A nanobody against a fission yeast WLM domain protein

The starting design is a 112-residue nanobody that sits against a set of strands and neighbouring loops on the ubiquitin and WLM domain-containing metalloprotease SPCC1442.07c of Schizosaccharomyces pombe. Plausible as they may look, all structures and binding effects here are computed, not measured.

The target sequence: GSIYTFNELVVLDYPHKDRALRYLERLRDDTGIKKIMDSHRWTVPLLSEMDPAEHTRHDSKTLGLNHNQGAHIELRLRTDRYDGFRDYKTVKSTLIHQLTHNVHGEHDSSFWELFRQLTKEADAADLL

The starting nanobody: EVQLVESGGGLVQAGGSLRLSCVASGITISNAYMAWYRQPPGNERDWVATISRTKTYYADSVKGRFTVSRDNAKNTLYLQMNSLEPEDTATYYCWDIQRYIWGQGTLVTVSS

This is the structural model for those sequences.
Amino acid sequence: GSIYTFNELVVLDYPHKDRALRYLERLRDDTGIKKIMDSHRWTVPLLSEMDPAEHTRHDSKTLGLNHNQGAHIELRLRTDRYDGFRDYKTVKSTLIHQLTHNVHGEHDSSFWELFRQLTKEADAADLL
Amino acid sequence: EVQLVESGGGLVQAGGSLRLSCVASGITISNAYMAWYRQPPGNERDWVATISRTKTYYADSVKGRFTVSRDNAKNTLYLQMNSLEPEDTATYYCWDIQRYIWGQGTLVTVSS
Repeated sequence: GSIYTFNELVVLDYPHKDRALRYLERLRDDTGIKKIMDSHRWTVPLLSEMDPAEHTRHDSKTLGLNHNQGAHIELRLRTDRYDGFRDYKTVKSTLIHQLTHNVHGEHDSSFWELFRQLTKEADAADLL
Repeated sequence: EVQLVESGGGLVQAGGSLRLSCVASGITISNAYMAWYRQPPGNERDWVATISRTKTYYADSVKGRFTVSRDNAKNTLYLQMNSLEPEDTATYYCWDIQRYIWGQGTLVTVSS
């Protein structure tokens, strides 16, 4: 298997945590995500679930966090601590946003150019 | 009540060593995914190290100088910090990733 992947997937100790784990696994195994990880040679040691009660949703930064240029990425998978889960396409887009922070710390034009490029690469890879 | 309590911080000269402890109560942290983070004065929190069941991971800035370990019998996470530099000055926090619980922090000051 590719070393350009997410090494550890860690979910919160809330009800339906098996669903949350499958959500992270779906993202790790997503053809588009795998393509951009391989193309850019990214390895993320830890992908984990952000607590739904932390950081109110205002933009994609509050839906995810990137610590230390990809050492640890957090994603908000849920709307609550029980059975509310966010739309897959929204969370996948958030992950691409966080991966863009591996290269660009600020939301300048270079950030958005790379984000758009990565989104196009991932979308193109989703073809059967 | 569930708590993580860090200790072992203090003032140390550059080149020195400290061992930080994070004692868990109300939960068992054996085999838990745990991390150390630090917050330099006036800056955001930075990842330092993570310990999983079988592996440890380190930020490039501390690799080779810091070692994370766990004593399951004492329900305690450790961070051994060697060859300290002024840039290591920060409040150090331990974090139980799955329970989303942070400790209150312990201050480390490294003087030149």

Numbering runs sequentially along each chain, without an antibody scheme. The binder's Tyr33 in CDR1 and Tyr57 in CDR2 both hydrogen-bond to target Glu8, while framework residues Tyr37 and Trp47 meet target His67, Asn68, Ala71 and His72. From CDR3, Trp95 lies against target His72 and Glu74, Gln98 binds the backbone of target Val11 and Asp13, and Tyr100 reaches target Leu12, Met50, Asp51, Glu54 and Glu74. This design is our first baseline.

With Tyr100Lys, the predicted grip on the target loosens sharply. The tyrosine rests against target Leu12, Met50, Asp51 and Glu54 and hydrogen-bonds to Glu74. Lysine might seem suited to those acids, but the variant has no reliable placement, suggesting that charge cannot replace the ring.

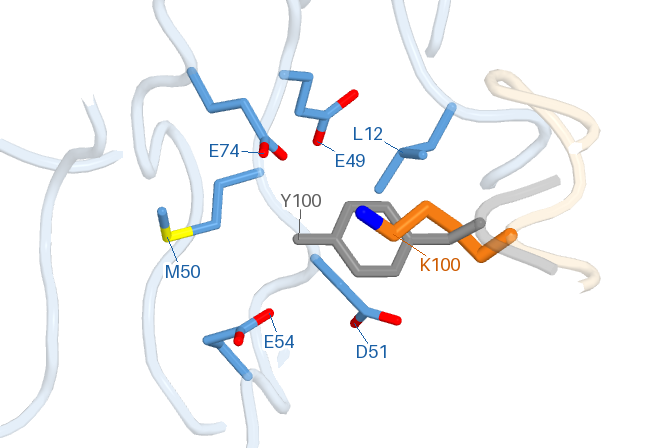
Tyr100Lys near target Leu12, Met50, Glu54 and Glu74, with the old side chain gray, the new one orange and target residues blue. These views use one predicted model apiece and draw its polar contacts as dashes; the text counts only contacts that most of the models share.

The combination of Tyr33Phe, Tyr57Gly and Tyr100Gly is worth a look, because it greatly impairs predicted binding. It removes two rings and the hydroxyls that bond to target Glu8 and Glu74. No convincing complex emerges, and we cannot divide the blame among the mutations.

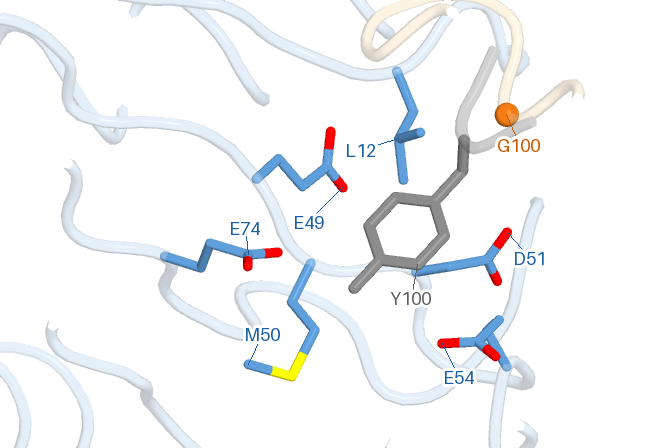
Tyr100Gly beside target Leu12, Met50, Glu54 and Glu74.

The binder with Ser52Gly should bind about as avidly as the baseline. This CDR2 serine only grazes target Glu8, so there is probably little to lose. Glycine makes no lasting contact, binder Tyr57 picks up target Asn7, and the baseline stands.

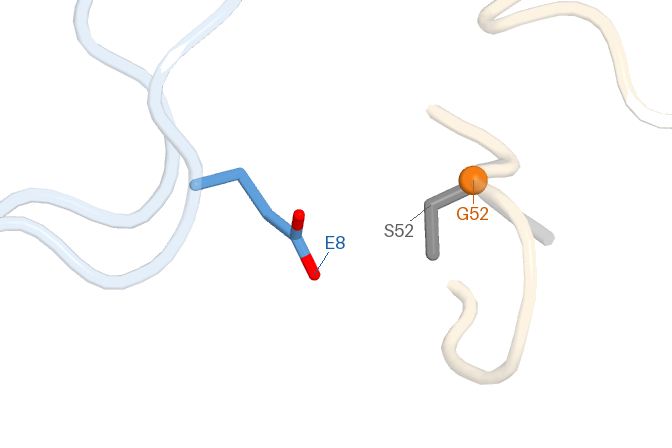
Ser52Gly next to target Glu8.

With Ser52Leu and Tyr100Asp, the modelled grip becomes far looser, and the binding mode is uncertain. Leucine adds bulk near target Glu8, while aspartate trades the ring for a negative charge among target Asp51, Glu54 and Glu74. Repulsion is a likely contributor, though neither mutation is tested alone.

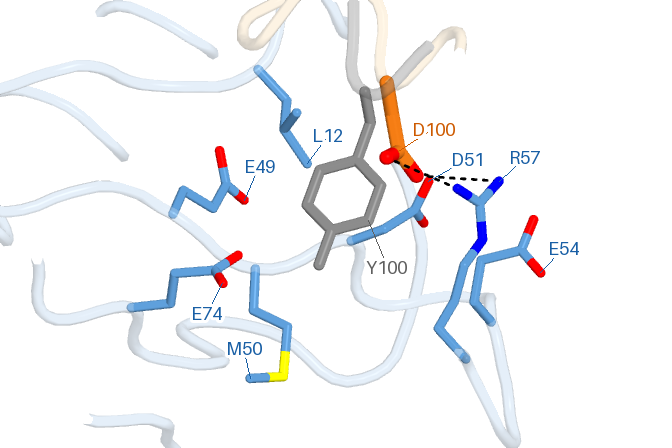
Tyr100Asp with target Met50, Asp51, Glu54 and Glu74.

Together, Tyr33Phe, Ser52Gly and Gln98Asn improve predicted binding. Phe33 gives up the hydrogen bond to target Glu8 but still leans on Glu8 and Val10, and Gly52 again makes no lasting contact. Asn98 loses the glutamine's contact with target Val10 while keeping the bonds to the Val11 and Asp13 backbone. Perhaps the shorter amide fits that loop more comfortably, but the gain belongs to the set. All three mutations enter the baseline.

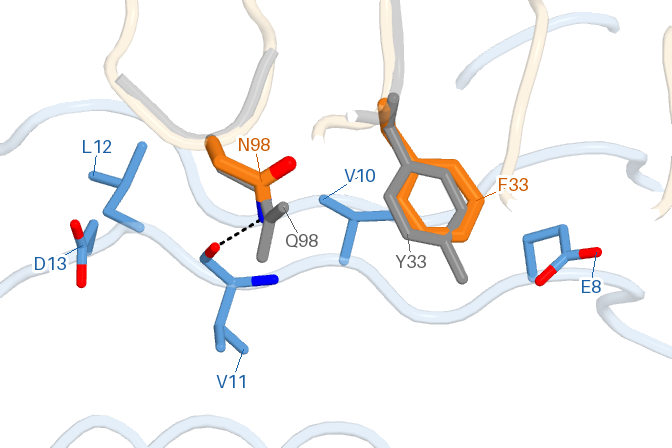
Gln98Asn and Tyr33Phe with target Glu8, Val10, Val11 and Asp13.

The binder with Tyr57Ser and Arg99Gln should bind far less avidly than the baseline. In CDR3, Gln99 gains a hydrogen bond to target Asp13, which the arginine only brushed. Ser57, however, no longer holds target Glu8 or Pro45, and I suspect that losing the tyrosine's reach and surface outweighs the new bond.

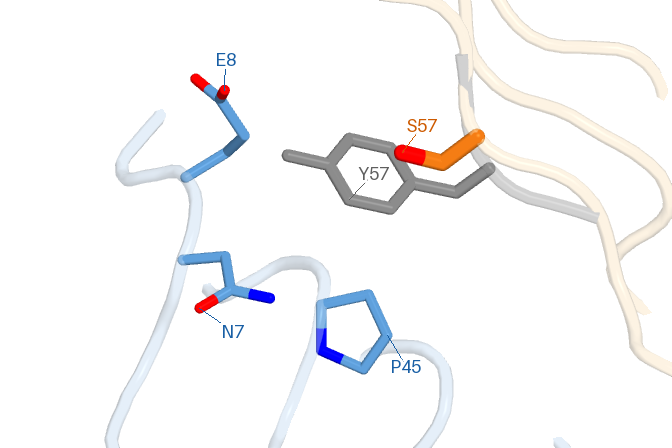
Tyr57Ser near target Asn7, Glu8 and Pro45.

With Ile97Glu, the computed grip weakens drastically. This CDR3 isoleucine makes a nonpolar contact with target Val10, which offers a carboxylate nothing in return for shedding water. That may be why the variant finds no dependable orientation.

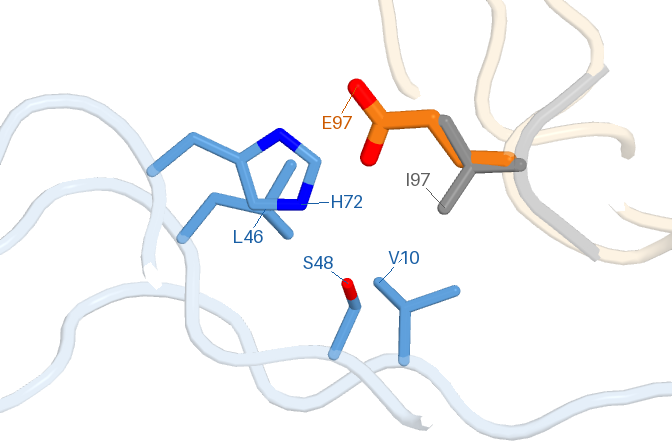
Ile97Glu laid onto the earlier design's pose, with target Val10, Leu46, Ser48 and His72.

Thr50Arg with Tyr100Gly severely impairs predicted binding and leaves the complex poorly defined. A long, charged side chain replaces the CDR2 threonine that skims target Leu46, and glycine abandons the tyrosine's site around target Met50 and Glu74. Either could be damaging.

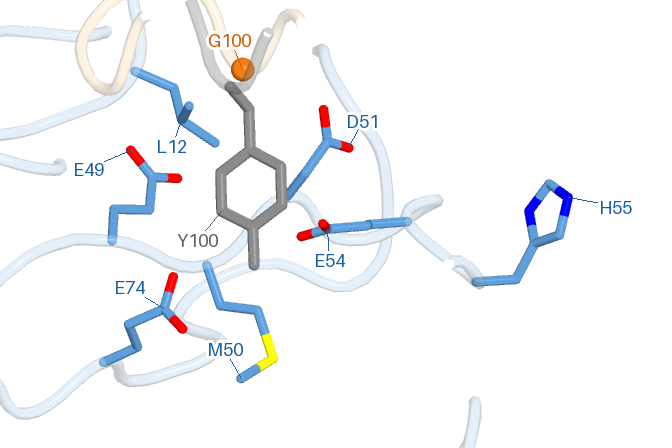
Tyr100Gly among target Leu12, Met50, Asp51, Glu54 and Glu74.

The binder with Phe33Ala and Tyr100Asp should bind much less avidly than the baseline. Alanine removes the ring covering target Glu8 and Val10, and aspartate again faces an acidic patch. With no trustworthy structure, their effects cannot be separated.

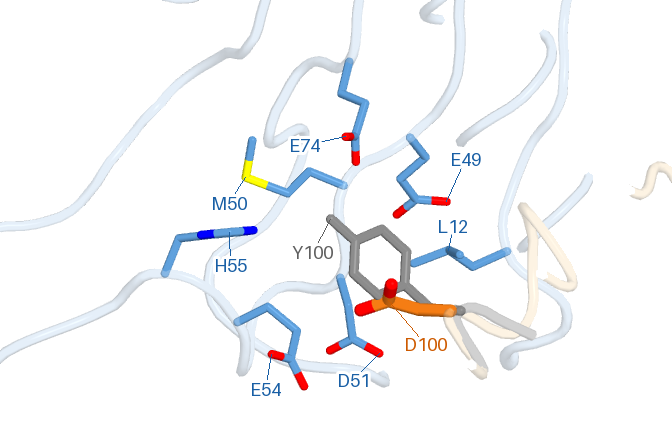
Tyr100Asp laid onto the earlier design's pose, near target Asp51, Glu54 and Glu74.

With Thr28Ser and Phe33Tyr, the predicted grip neither tightens nor loosens appreciably. Position 28 in CDR1 stays out of the interface, while Tyr33 recovers its hydrogen bond to target Glu8 and keeps the ring contacts. The hydroxyl seems dispensable, perhaps because water serves the glutamate equally well. The baseline keeps Thr28 and Phe33.

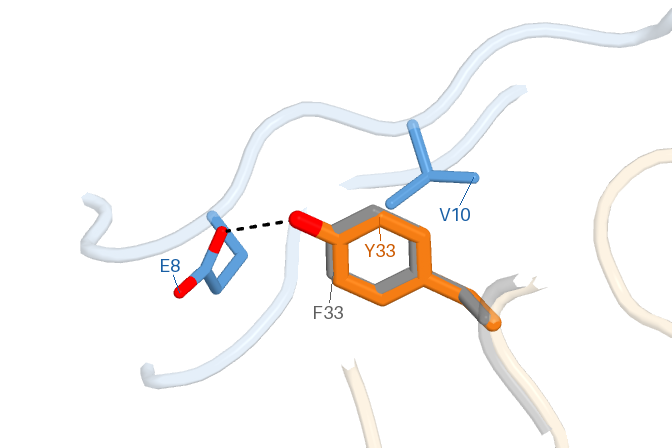
Phe33Tyr against target Glu8 and Val10.

Asn98Ile with Tyr100Lys is worth a look, because it badly impairs modelled binding. Lys100 does form salt bridges with target Glu54 and Glu74, and Ile98 touches target Val10. But the bonds to the target's Val11 and Asp13 backbone go, the binder shifts, and its Tyr37 and Trp95 both lose target His72. Attractive new charge pairs evidently need not repay a disturbed interface.

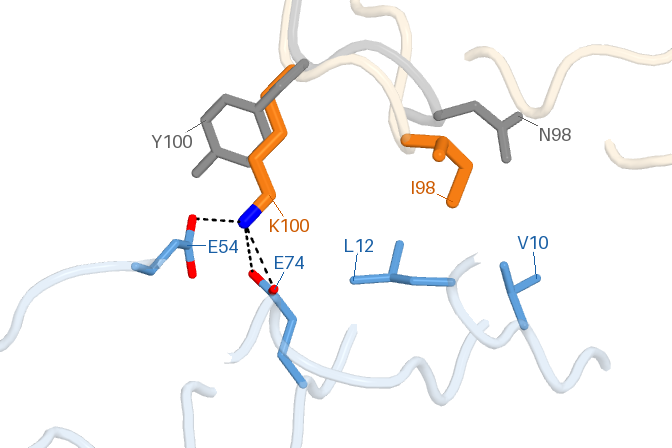
Tyr100Lys and Asn98Ile with target Val10, Leu12, Glu54 and Glu74, the old binder laid onto the new pose.

The binder with Tyr100Thr should bind far less avidly than the baseline, and it cannot be placed with any assurance. Threonine keeps a hydroxyl, but is presumably too short to reach target Glu74 or cover Leu12 and Met50. Like the lysine substitution, this single mutation argues for the whole tyrosine.

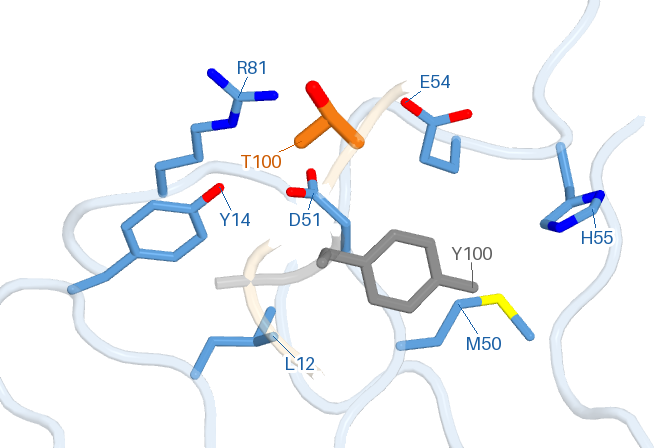
Tyr100Thr laid onto the earlier design's pose, near target Leu12, Met50 and Glu54.

With Ile97Thr, the predicted grip loosens greatly. Threonine still touches target Val10, and binder Glu44 even gains a salt bridge to target Arg57, so the contacts do not explain the loss. Taken with the glutamate result, it suggests that this position needs nonpolar bulk.

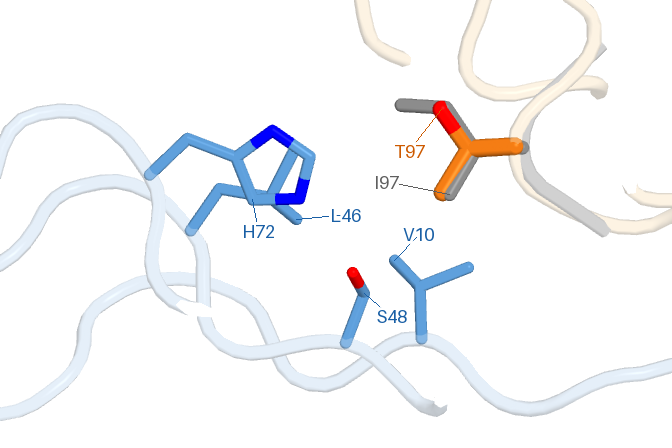
Ile97Thr with target Val10, Leu46, Ser48 and His72.

Trp95Arg impairs predicted binding. The indole's contacts with target His72 and Glu74 give way to a salt bridge with Glu74, and binder Tyr100 loses its hydrogen bond to that same glutamate. The arginine seems to compete with its neighbour while surrendering a broad packing surface.

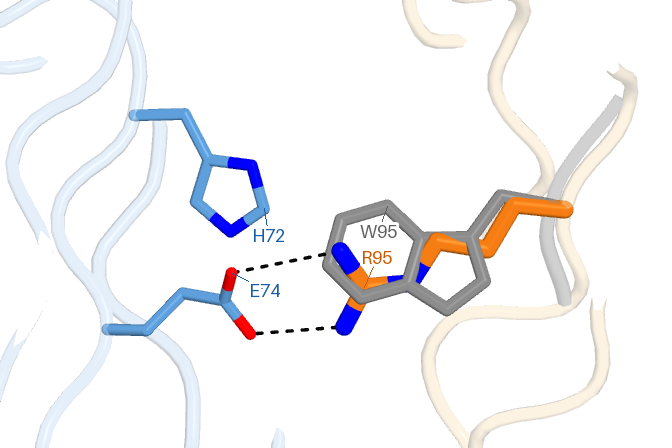
Trp95Arg facing target His72 and Glu74.

The binder with Asn98Thr should bind less avidly than the baseline. The main-chain bond to target Asp13 survives, but the bond to the Val11 backbone disappears. Threonine probably lacks the reach and geometry of the amide.

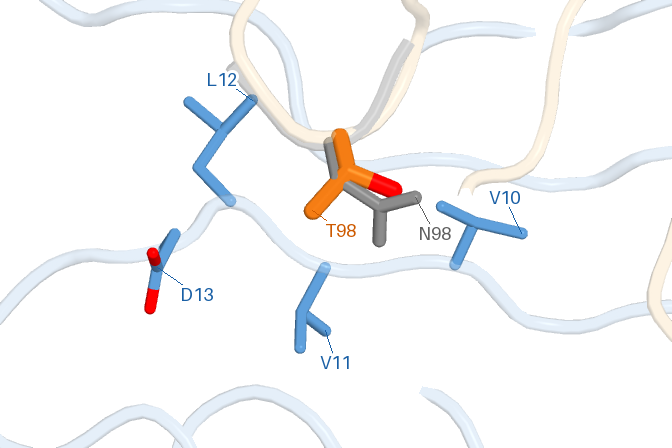
Asn98Thr alongside target Val10, Val11, Leu12 and Asp13.

With Thr50Val and Thr54Lys, the modelled grip tightens. Valine swaps a hydroxyl for a methyl and settles against target Leu46, which threonine scarcely reached, and binder Trp47 gains contact with target Pro45. Position 54 in CDR2 has no persistent contact before or after. The nonpolar match is the likelier cause, though it is not isolated, and both mutations join the baseline.

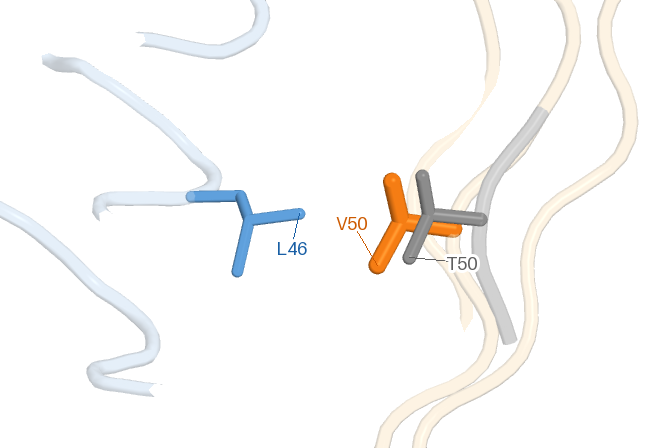
Thr50Val beside target Leu46.

Phe33Tyr, Val50Thr and Asn98Gln together greatly impair predicted binding. Tyr33 regains its bond to target Glu8, but Thr50 withdraws from target Leu46 and binder Trp47 loses Pro45. Gln98 touches target Val10 and keeps the main-chain bond to Asp13, yet misses the Val11 bond it made in the starting design. Since restoring Tyr33 made little difference earlier, positions 50 and 98 are the stronger suspects.

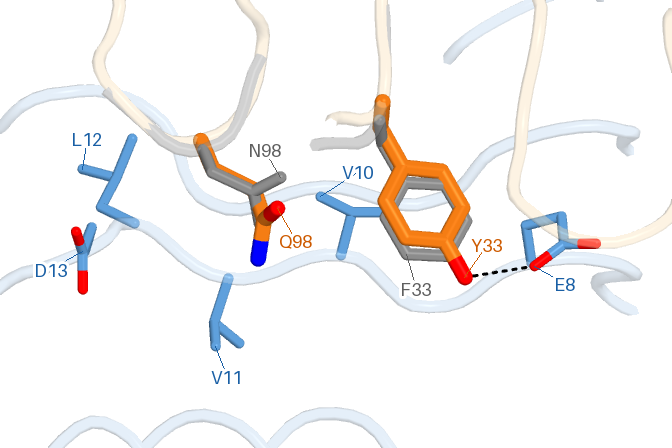
Asn98Gln and Phe33Tyr with target Glu8, Val10, Val11 and Asp13.

The binder with Arg53Asn should bind more avidly than the baseline. Neither residue at this CDR2 position holds a contact with the target, and binder Trp47 actually loses target Pro45, so the contacts offer no explanation. The mutation is carried forward.

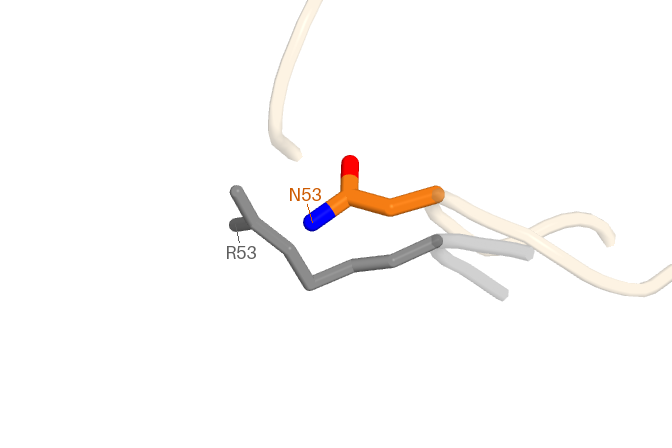
Arg53Asn, with no target residue close enough to be drawn.

That last design is the best of the run, carrying Tyr33Phe, Thr50Val, Ser52Gly, Arg53Asn, Thr54Lys and Gln98Asn. It is predicted to bind far better than the starting design, with a confidently modelled interface.

Its sequence: EVQLVESGGGLVQAGGSLRLSCVASGITISNAFMAWYRQPPGNERDWVAVIGNKKTYYADSVKGRFTVSRDNAKNTLYLQMNSLEPEDTATYYCWDINRYIWGQGTLVTVSS

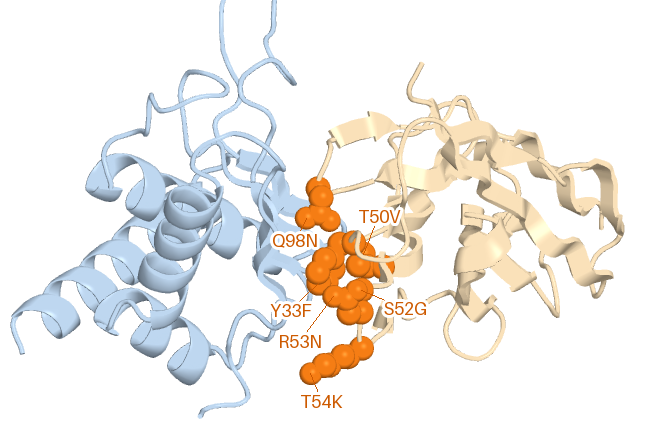
The final complex, with the target pale blue, the binder pale orange and side chains that differ from the start as orange spheres.

For this target, the predictions favor aromatic surfaces supported by well-placed hydrogen bonds. On the binder, they favor Tyr100 between target Leu12, Met50 and the nearby acids, Trp95 against target His72 and Glu74, and, less directly tested, Tyr57 over target Glu8 and Pro45. Either phenylalanine or tyrosine serves at position 33. Nonpolar Ile97 and Val50 suit target Val10 and Leu46, and the short amide of Asn98 suits the target's Val11 backbone. Framework Tyr37 and Trp47 also carry the interface, but were never varied. The changes to avoid are shrinking the rings, making position 97 polar, and trading an aromatic for a charge, even a positive one aimed at the target's glutamates.